# Fitting a helical minibinder to a barstar domain

The site posed a mixed chemical problem: acidic side chains, exposed aromatic rings and open backbone groups shared one surface, and each calls for a different kind of partner. The target was a barstar (barnase inhibitor) domain-containing protein from Pseudomonadota, and the binder was an 84-residue minibinder.

Target sequence: MRFKKLSEFNFSDFAPSYDASKVFYARIDPDIYSSDELLKSLYYILWFPGYFGFNWNALHDCLGDFGWISCRKVVLVHESLPKLPEMELKIYLEVLRDSVLNWSNKEEHEFEVFFRSVDRSEVARILGDWNLRDGGT

Starting binder: MSRRERRDRLFDRVYEIMKKTYLELKEEGKLDDEEAVARVAFSRITEEDIRGLAYFHGVTPEEQRELMPERMKEVLGWFKEEFQ

Predicted structure:
């Protein structure tokens, strides 16, 4: 019973089923090969404001806001990890983790992030998070 | 056409329809009714576009169609701030 960090992400082989009237669901295309493609995809599928600056700080700001989304719950699903250079992928994952944590004590929105089960080990390795690597059964 | 090309084409097309509609109606002095502007933009969205968007939002095409007017009003609101 040693200490372990709580997982901020969900790892599932199946897309969750949600009531579309209560949940804003957004699915990332698996074929993303650059940070620019990733940021453009997020801009489109999450309907980011037109002043979005297409950088990691802008992403962090938008994921901490969601003021343009009427649904309380926002769900972001990755069919596969974006195929970015590892340093950039790490920044993306850190932004996502920070954003999930920021919403965890707020009432305005809930933010959930999903990856596939096969990607769990790689996410854990990139973030250096042993709780993600342990599989948490 | 690759899945990447279909994704990019879908979103580029949808956003260009909304932008073009906004700018056309702005030039005609018809931006007073945001609901009407969204309705004109939505009339230019095809059933194929709706099905593509429904995939990314995990809904049926019918659900996507029902959600689109509200979402388009939000995007058109951003164009108002951008293109005054």
């Amino acid at each position: 019973m040693r200490f372990k960090k709580l997982s901020e992400f969900n790892f599932s082989d199946f897309a969750p089923s949600y009531d579309a009237s209560k949940v804003f669901y957004a699915r990332i295309d698996p074929d993303i090969y650059s940070s620019d493609e990733l940021l453009k995809s997020l801009y489109y599928i999450l309907w980011f404001p037109g002043y979005f600056g297409f950088n990691w700080n802008a992403l962090h700001d938008c994921l901490g806001d969601f003021g343009w989304i009427s649904c309380r719950k926002v769900v972001l699903v990755h069919e596969s990890l974006p195929k970015l250079p590892e340093m950039e992928l790490k920044i993306y994952l850190e932004v996502l983790r920070d954003s999930v944590l920021n919403w965890s004590n707020k009432e305005e929105h809930e933010f959930e992030v999903f990856f596939r089960s096969v990607d769990r080990s790689e996410v854990a390795r990139i973030l250096g998070d042993w709780n993600l690597r342990d599989g948490g059964t | 056409m690759s899945r990447r090309e279909r994704r990019d084409r879908l979103f580029d097309r949808v956003y260009e329809i909304m932008k073009k509609t906004y700018l056309e109606l702005k030039e005609e002095g018809k931006l007073d009714d945001e609901e009407a502007v969204a309705r004109v933009a939505f009339s230019r969205i095809t059933e194929e576009d709706i099905r593509g968007l429904a995939y990314f939002h995990g809904v049926t095409p019918e659900e996507q169609r029902e959600l689109m007017p509200e979402r388009m009003k939000e995007v058109l609101g951003w164009f108002k701030e951008e293109f005054q």

All structures and binding changes came from computational prediction, and none was measured. Each design was made from, and compared with, the best one so far, called the parent sequence. Target residues are labelled as such, and all others belong to the binder.

## Helix 4 and the target's aromatic surface

Carrying glutamate in place of Asp12 and aspartate in place of both Glu74 and Trp78, the binder was predicted to bind better than the starting sequence. On helix 1, Glu12 kept the salt bridge to target Lys40 and traded a hydrogen bond to target Tyr44 for packing. On helix 4, Asp74 gained a hydrogen bond to target Ser70, while Asp78 only grazed target Pro49 and Tyr51, where tryptophan had packed. No substitution could be credited alone, and all three entered the parent sequence.

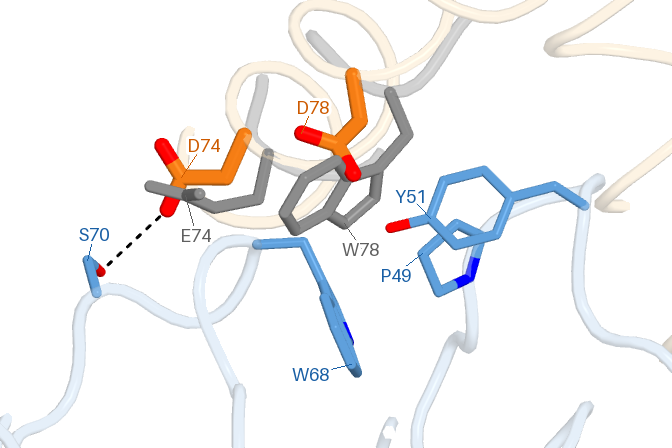
Aspartate in place of Trp78 and Glu74 near target Pro49, Tyr51, Trp68 and Ser70, with the old binder overlaid on the new pose (old side chains gray, new orange, target blue). These views use one predicted model apiece and draw its polar contacts as dashes; the text counts only contacts that most of the models share.

Isoleucine in place of Met68 was evaluated, and the predicted effect on binding was neutral. Methionine had rested against target Trp47, whereas isoleucine found no lasting partner. Hydrogen bonds from Arg71 to the target's Ala20 backbone and from Asp74 to target Ser70 also disappeared, suggesting that these contacts were dispensable. The parent sequence stood.

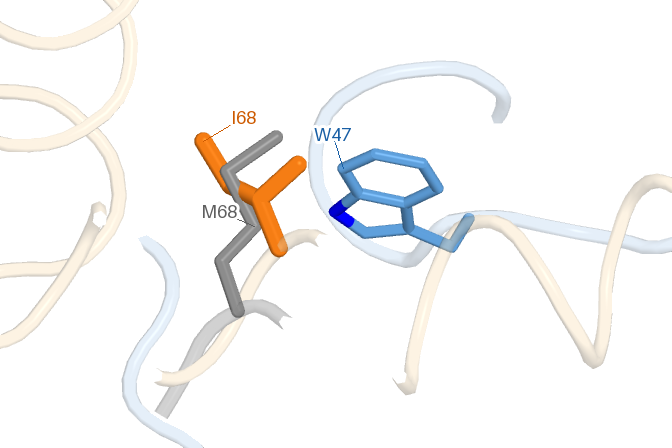
Isoleucine in place of Met68, beside target Trp47.

The takeaway for valine in place of Phe11, glutamate in place of Tyr55 and leucine in place of Arg71 was that predicted binding deteriorated sharply. Phe11 had packed against target Tyr44 and Ile45, and Tyr55 against target Arg27. Arg71 had touched target Phe24 and hydrogen-bonded to the target backbone at Ala20 and Val23. No reliable pose emerged to show which loss mattered, and the design was dropped.

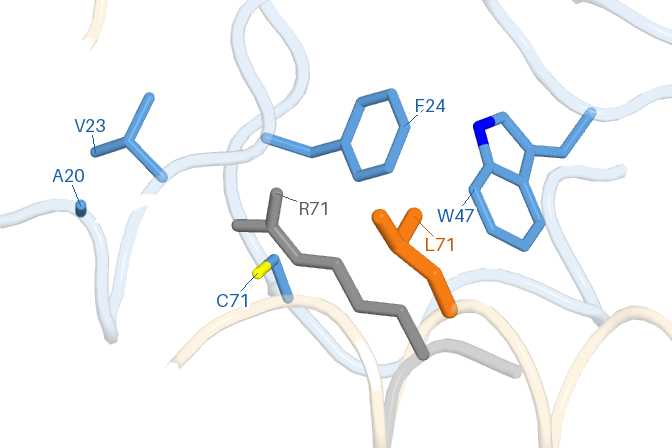
Leucine in place of Arg71, overlaid on the parent pose near target Ala20, Val23, Phe24 and Trp47.

Carrying serine in place of Asp74, the binder was predicted to bind far better than the parent sequence. The hydrogen bond to target Ser70 gave way to packing against target Trp68. A small, neutral side chain may have suited that ring better than aspartate or the original glutamate, since carboxylates are costly to shield from water. Ser74 was carried forward.

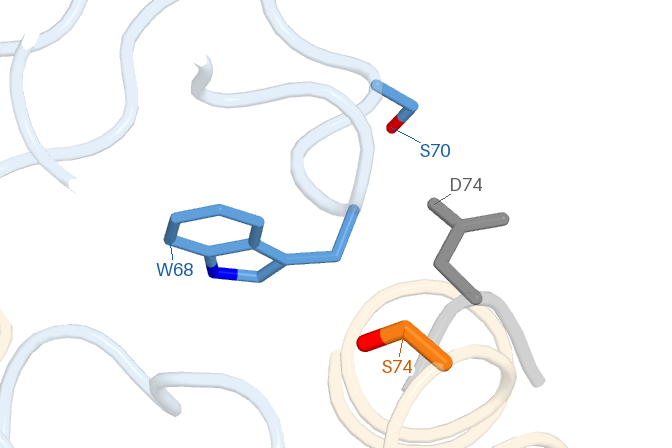
Serine in place of Asp74, with target Trp68 and Ser70.

## The acidic loop and the hydrophobic patch

Threonine in place of Arg3, glutamate in place of Phe11 and tryptophan in place of Tyr15 were evaluated together, and the computed verdict was strongly unfavorable. The binder could not be placed with confidence. Along helix 1, Arg3 had formed a salt bridge with target Asp29, and Tyr15 had lain against target Tyr43, Tyr44 and Trp47. Losing that charge pair, enlarging the ring or putting an acid at Phe11's hydrophobic contact could each have hurt. None was kept.

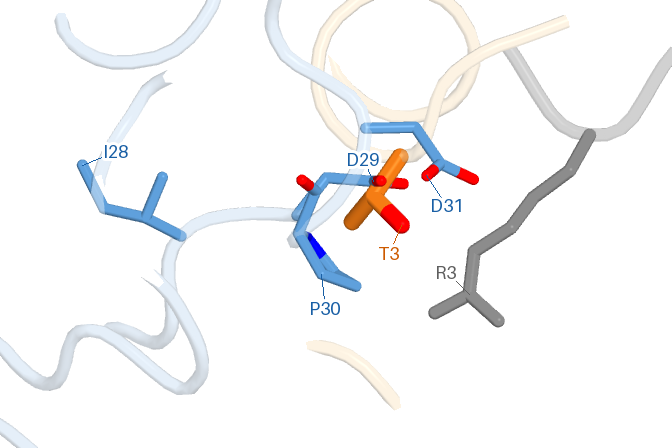
Threonine in place of Arg3, overlaid on the parent pose near target Asp29, Pro30 and Asp31.

For glutamate in place of Arg3, leucine in place of Phe11 and tyrosine in place of His57, the takeaway was a steep fall in predicted binding. His57, on helix 3, had packed against target Phe24 and Trp47 and hydrogen-bonded to the target's Ile45 backbone. Repulsion between Glu3 and target Asp29 was plausible, but there was no dependable pose to confirm it. The parent sequence was retained.

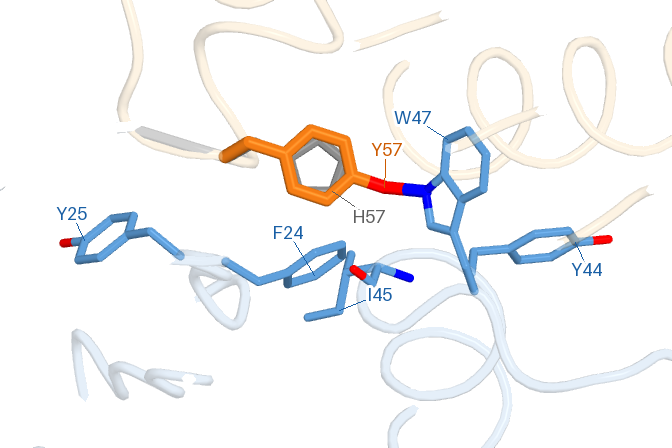
Tyrosine in place of His57, among target Phe24, Tyr44, Ile45 and Trp47.

Carrying histidine in place of Tyr55, lysine in place of Leu67 and leucine in place of Val75, the binder was predicted to bind better. His55 kept the packing against target Arg27 and added a hydrogen bond through its own backbone. Whereas Leu67 had touched target Ala20, Lys67 lay against target Phe24 and Trp47, perhaps because lysine can cover rings while its charge stays solvated. Position 75 lost its contact with target Trp47. Nearby, His57 shifted its packing from target Trp47 to Ile45, and its hydrogen bond to the target's Tyr25 backbone. All three substitutions joined the parent sequence.

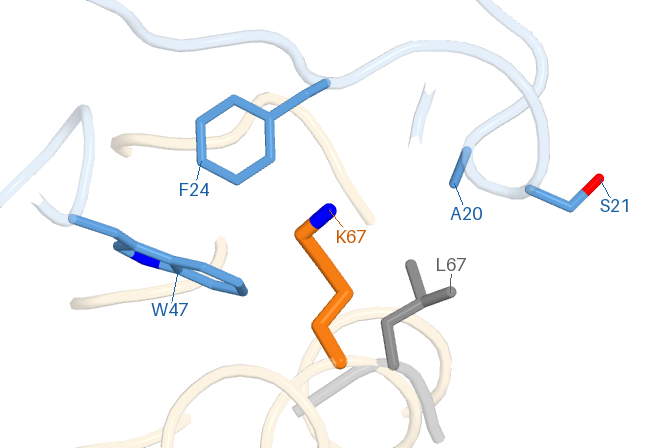
Lysine in place of Leu67, with target Ala20, Phe24 and Trp47.

Isoleucine in place of Arg4, phenylalanine in place of Tyr15 and tyrosine in place of Asp78 were evaluated, and the prediction was strongly unfavorable. Arg4 had paired with target Glu37 and packed against target Asp31 and Tyr33, while Tyr15 had touched target Tyr44. Asp78 had by then settled against target Pro49 and Gly50, hydrogen-bonding to the latter's backbone. With no credible complex, the cause stayed unresolved, and the design was set aside.

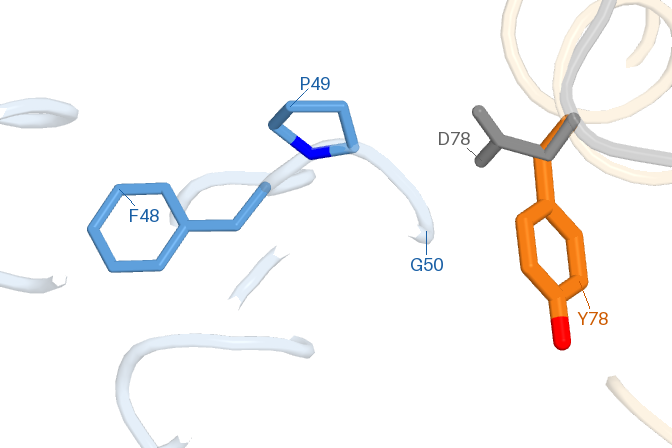
Tyrosine in place of Asp78, overlaid on the parent pose near target Phe48, Pro49 and Gly50.

The takeaway for phenylalanine in place of Asp8 was that modelled binding deteriorated greatly. Asp8 had made no steady contact, and the new ring packed against target Glu37 and Lys40. However, the salt bridges from Arg3 to target Asp29 and from Arg7 to target Glu37 were lost. The bulky ring probably disturbed this charged network, and Asp8 stayed.

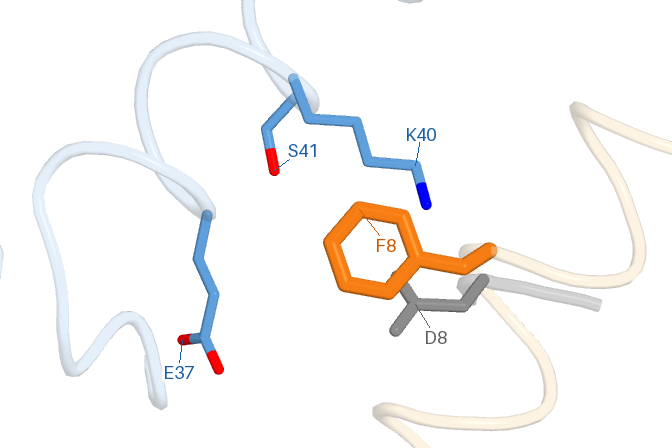
Phenylalanine in place of Asp8, beside target Glu37, Lys40 and Ser41.

## The target's strand edge and flanking loops

Carrying tyrosine in place of both His55 and His57, and leucine in place of Lys67, the binder was predicted to bind far worse. Tyr55 preserved the contacts with target Arg27. Tyr57 gave up the target's Tyr25 backbone for hydrogen bonds to target Trp47 and the backbone of target Tyr44 and Ile45. Leu67 merely brushed target Ala20 and Trp47, losing lysine's packing on the rings. The contacts cast suspicion on positions 57 and 67, and nothing was adopted.

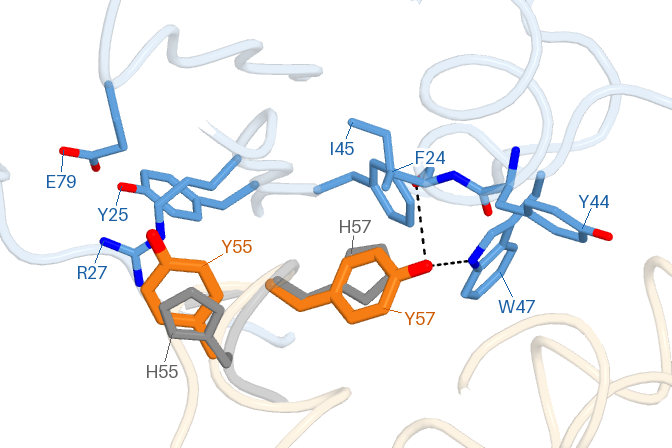
Tyrosine in place of His57 and His55, with target Phe24, Tyr25, Arg27, Ile45 and Trp47.

Tyrosine in place of His55 was evaluated alone, and the computed call was neutral. Both rings packed against target Arg27, and the backbone hydrogen bond persisted. The earlier gain therefore probably owed more to Lys67 or Leu75 than to His55, which nevertheless remained in the parent sequence.

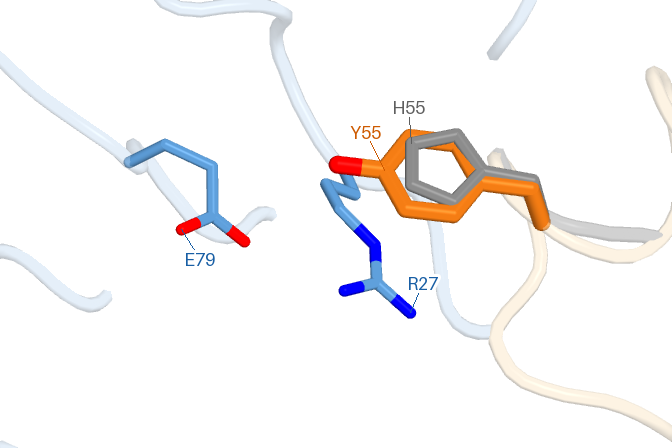
Tyrosine in place of His55, near target Arg27 and Glu79.

For valine in place of Phe11, isoleucine in place of Glu70 and glutamate in place of Asp78, the takeaway was much weaker predicted binding. Glu70 had packed against target Trp47 and hydrogen-bonded to the side chain and backbone of target Ser70, bonds that isoleucine's side chain cannot make. Valine offered less surface than Phe11, and glutamate may have overreached Asp78's partner, target Gly50. The pose was too uncertain to test these ideas, and the design was discarded.

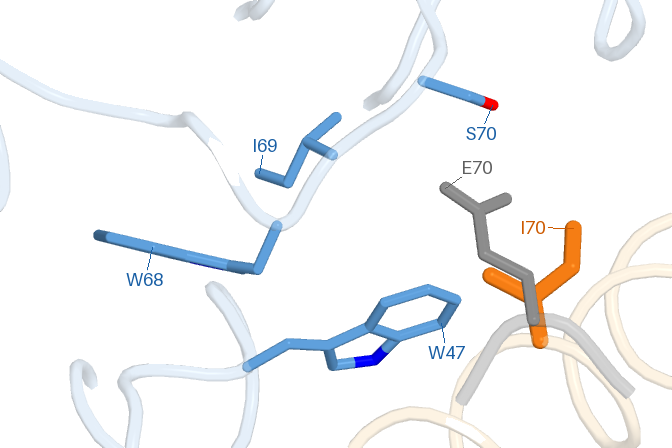
Isoleucine in place of Glu70, overlaid on the parent pose near target Trp47, Trp68 and Ser70.

Carrying leucine in place of both Phe56 and Lys67, and tyrosine in place of Arg71, the binder was expected to bind far worse. Phe56 had paired backbone to backbone with target Arg27 and packed against target Asp29 and Ile45. Lys67 and Arg71 had both covered target Trp47. Disturbing both areas at once may explain why no convincing pose was found. The parent sequence stood.

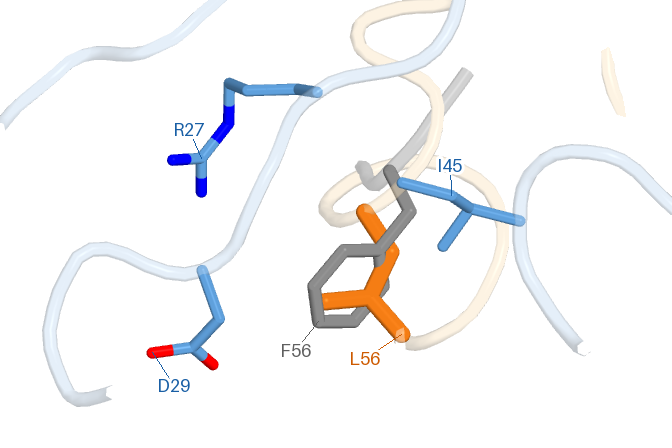
Leucine in place of Phe56, with target Arg27, Asp29 and Ile45.

Tyrosine in place of His57 was evaluated alone, and the prediction was unfavorable. Tyrosine again exchanged the hydrogen bond to target Tyr25 for bonds to target Tyr44, Ile45 and Trp47, and it also reached target Ala26. Meanwhile, Phe56 lost its packing against target Ile45, so the larger ring may have crowded its neighbor. His57 was kept. The decline was milder than when Tyr55 and Leu67 came along, hinting that losing Lys67 had added to that cost.

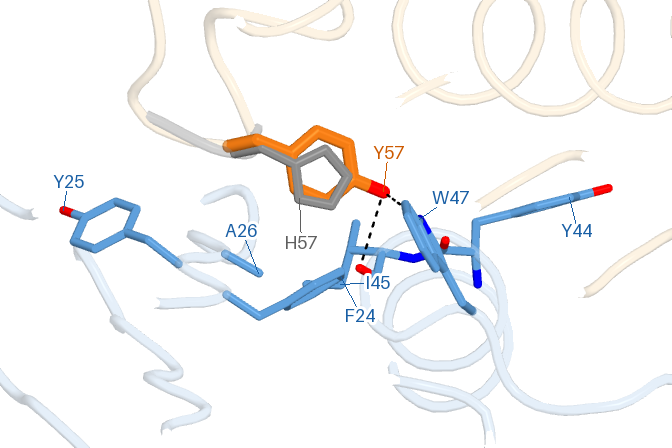
Tyrosine in place of His57, with target Phe24, Tyr25, Ala26, Tyr44, Ile45 and Trp47.

The takeaway for glutamate in place of Arg3, tyrosine in place of His55 and leucine in place of Lys67 was a large drop in predicted binding. Glu3 sat close to target Asp29 and Asp31, replacing a salt bridge with likely repulsion, and Arg7 lost its bonds to target Asp31 and Glu37. Tyr55 held its contacts, while Leu67 reached target Trp47 but not Phe24. The charge reversal could not be blamed alone, and none of the substitutions was retained.

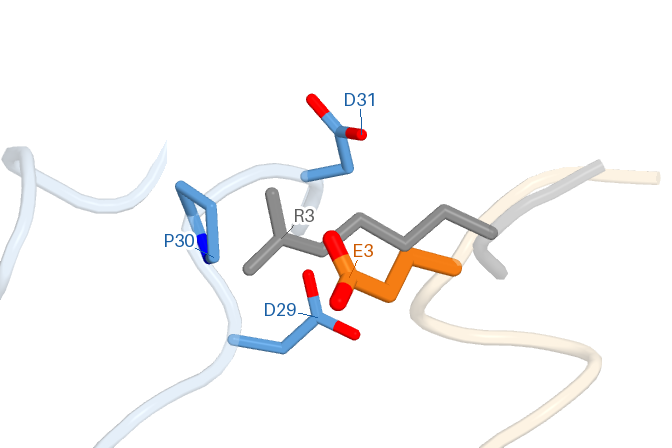
Glutamate in place of Arg3, beside target Asp29, Pro30 and Asp31.

Carrying tyrosine in place of His55, asparagine in place of His57 and leucine in place of Lys67, the binder was predicted to bind far worse. Asn57 kept the hydrogen bond to the target's Tyr25 backbone but lost the packing against target Phe24 and Ile45. Tyr55 lacked the backbone bond to target Arg27, and Leu67 only skimmed target Ala20. Preserving histidine's hydrogen bond was apparently not enough in this combination, and the parent sequence was unchanged.

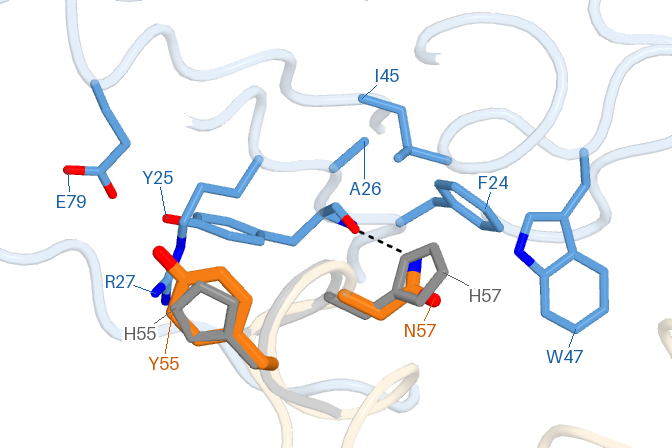
Asparagine in place of His57 and tyrosine in place of His55, near target Phe24, Tyr25, Arg27 and Ile45.

## The whole interface

The best design carried Glu12, His55, Lys67, Ser74, Leu75 and Asp78. Its interface was modelled with confidence, and it was predicted to bind far better than the start.

Final binder: MSRRERRDRLFERVYEIMKKTYLELKEEGKLDDEEAVARVAFSRITEEDIRGLAHFHGVTPEEQREKMPERMKSLLGDFKEEFQ

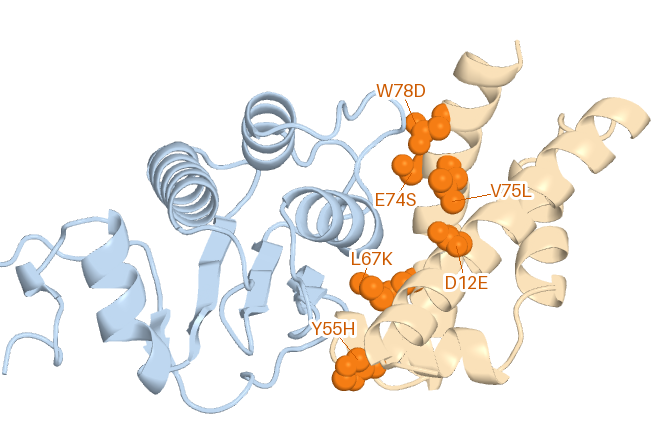
The final complex, with the target pale blue, the binder pale orange and side chains that differ from the start as orange spheres.

On helix 1, the predictions favored arginines at positions 3, 4 and 7, facing target Asp29, Asp31 and Glu37, and aromatic rings at 11 and 15 against target Tyr44. That support came from contacts and combined substitutions, since none of these positions was changed alone. On helix 3, they favored Phe56 along the target's strand and a histidine at 57 that both packed and hydrogen-bonded, while position 55 accepted histidine or tyrosine.

On helix 4, the favored design laid the long side chains of Lys67, Glu70 and Arg71 over target Trp47, with Asp78 bonded to the target's Gly50 backbone. Small, neutral serine at 74 gave the clearest single gain, although it held no steady contact in the final complex.

The predictions argued directly against phenylalanine at 8 and tyrosine at 57, and less directly against an acid at 3, replacing Phe11 or returning to leucine at 67. New contacts did not pay when they came at the expense of the salt bridges or the fit along the strand.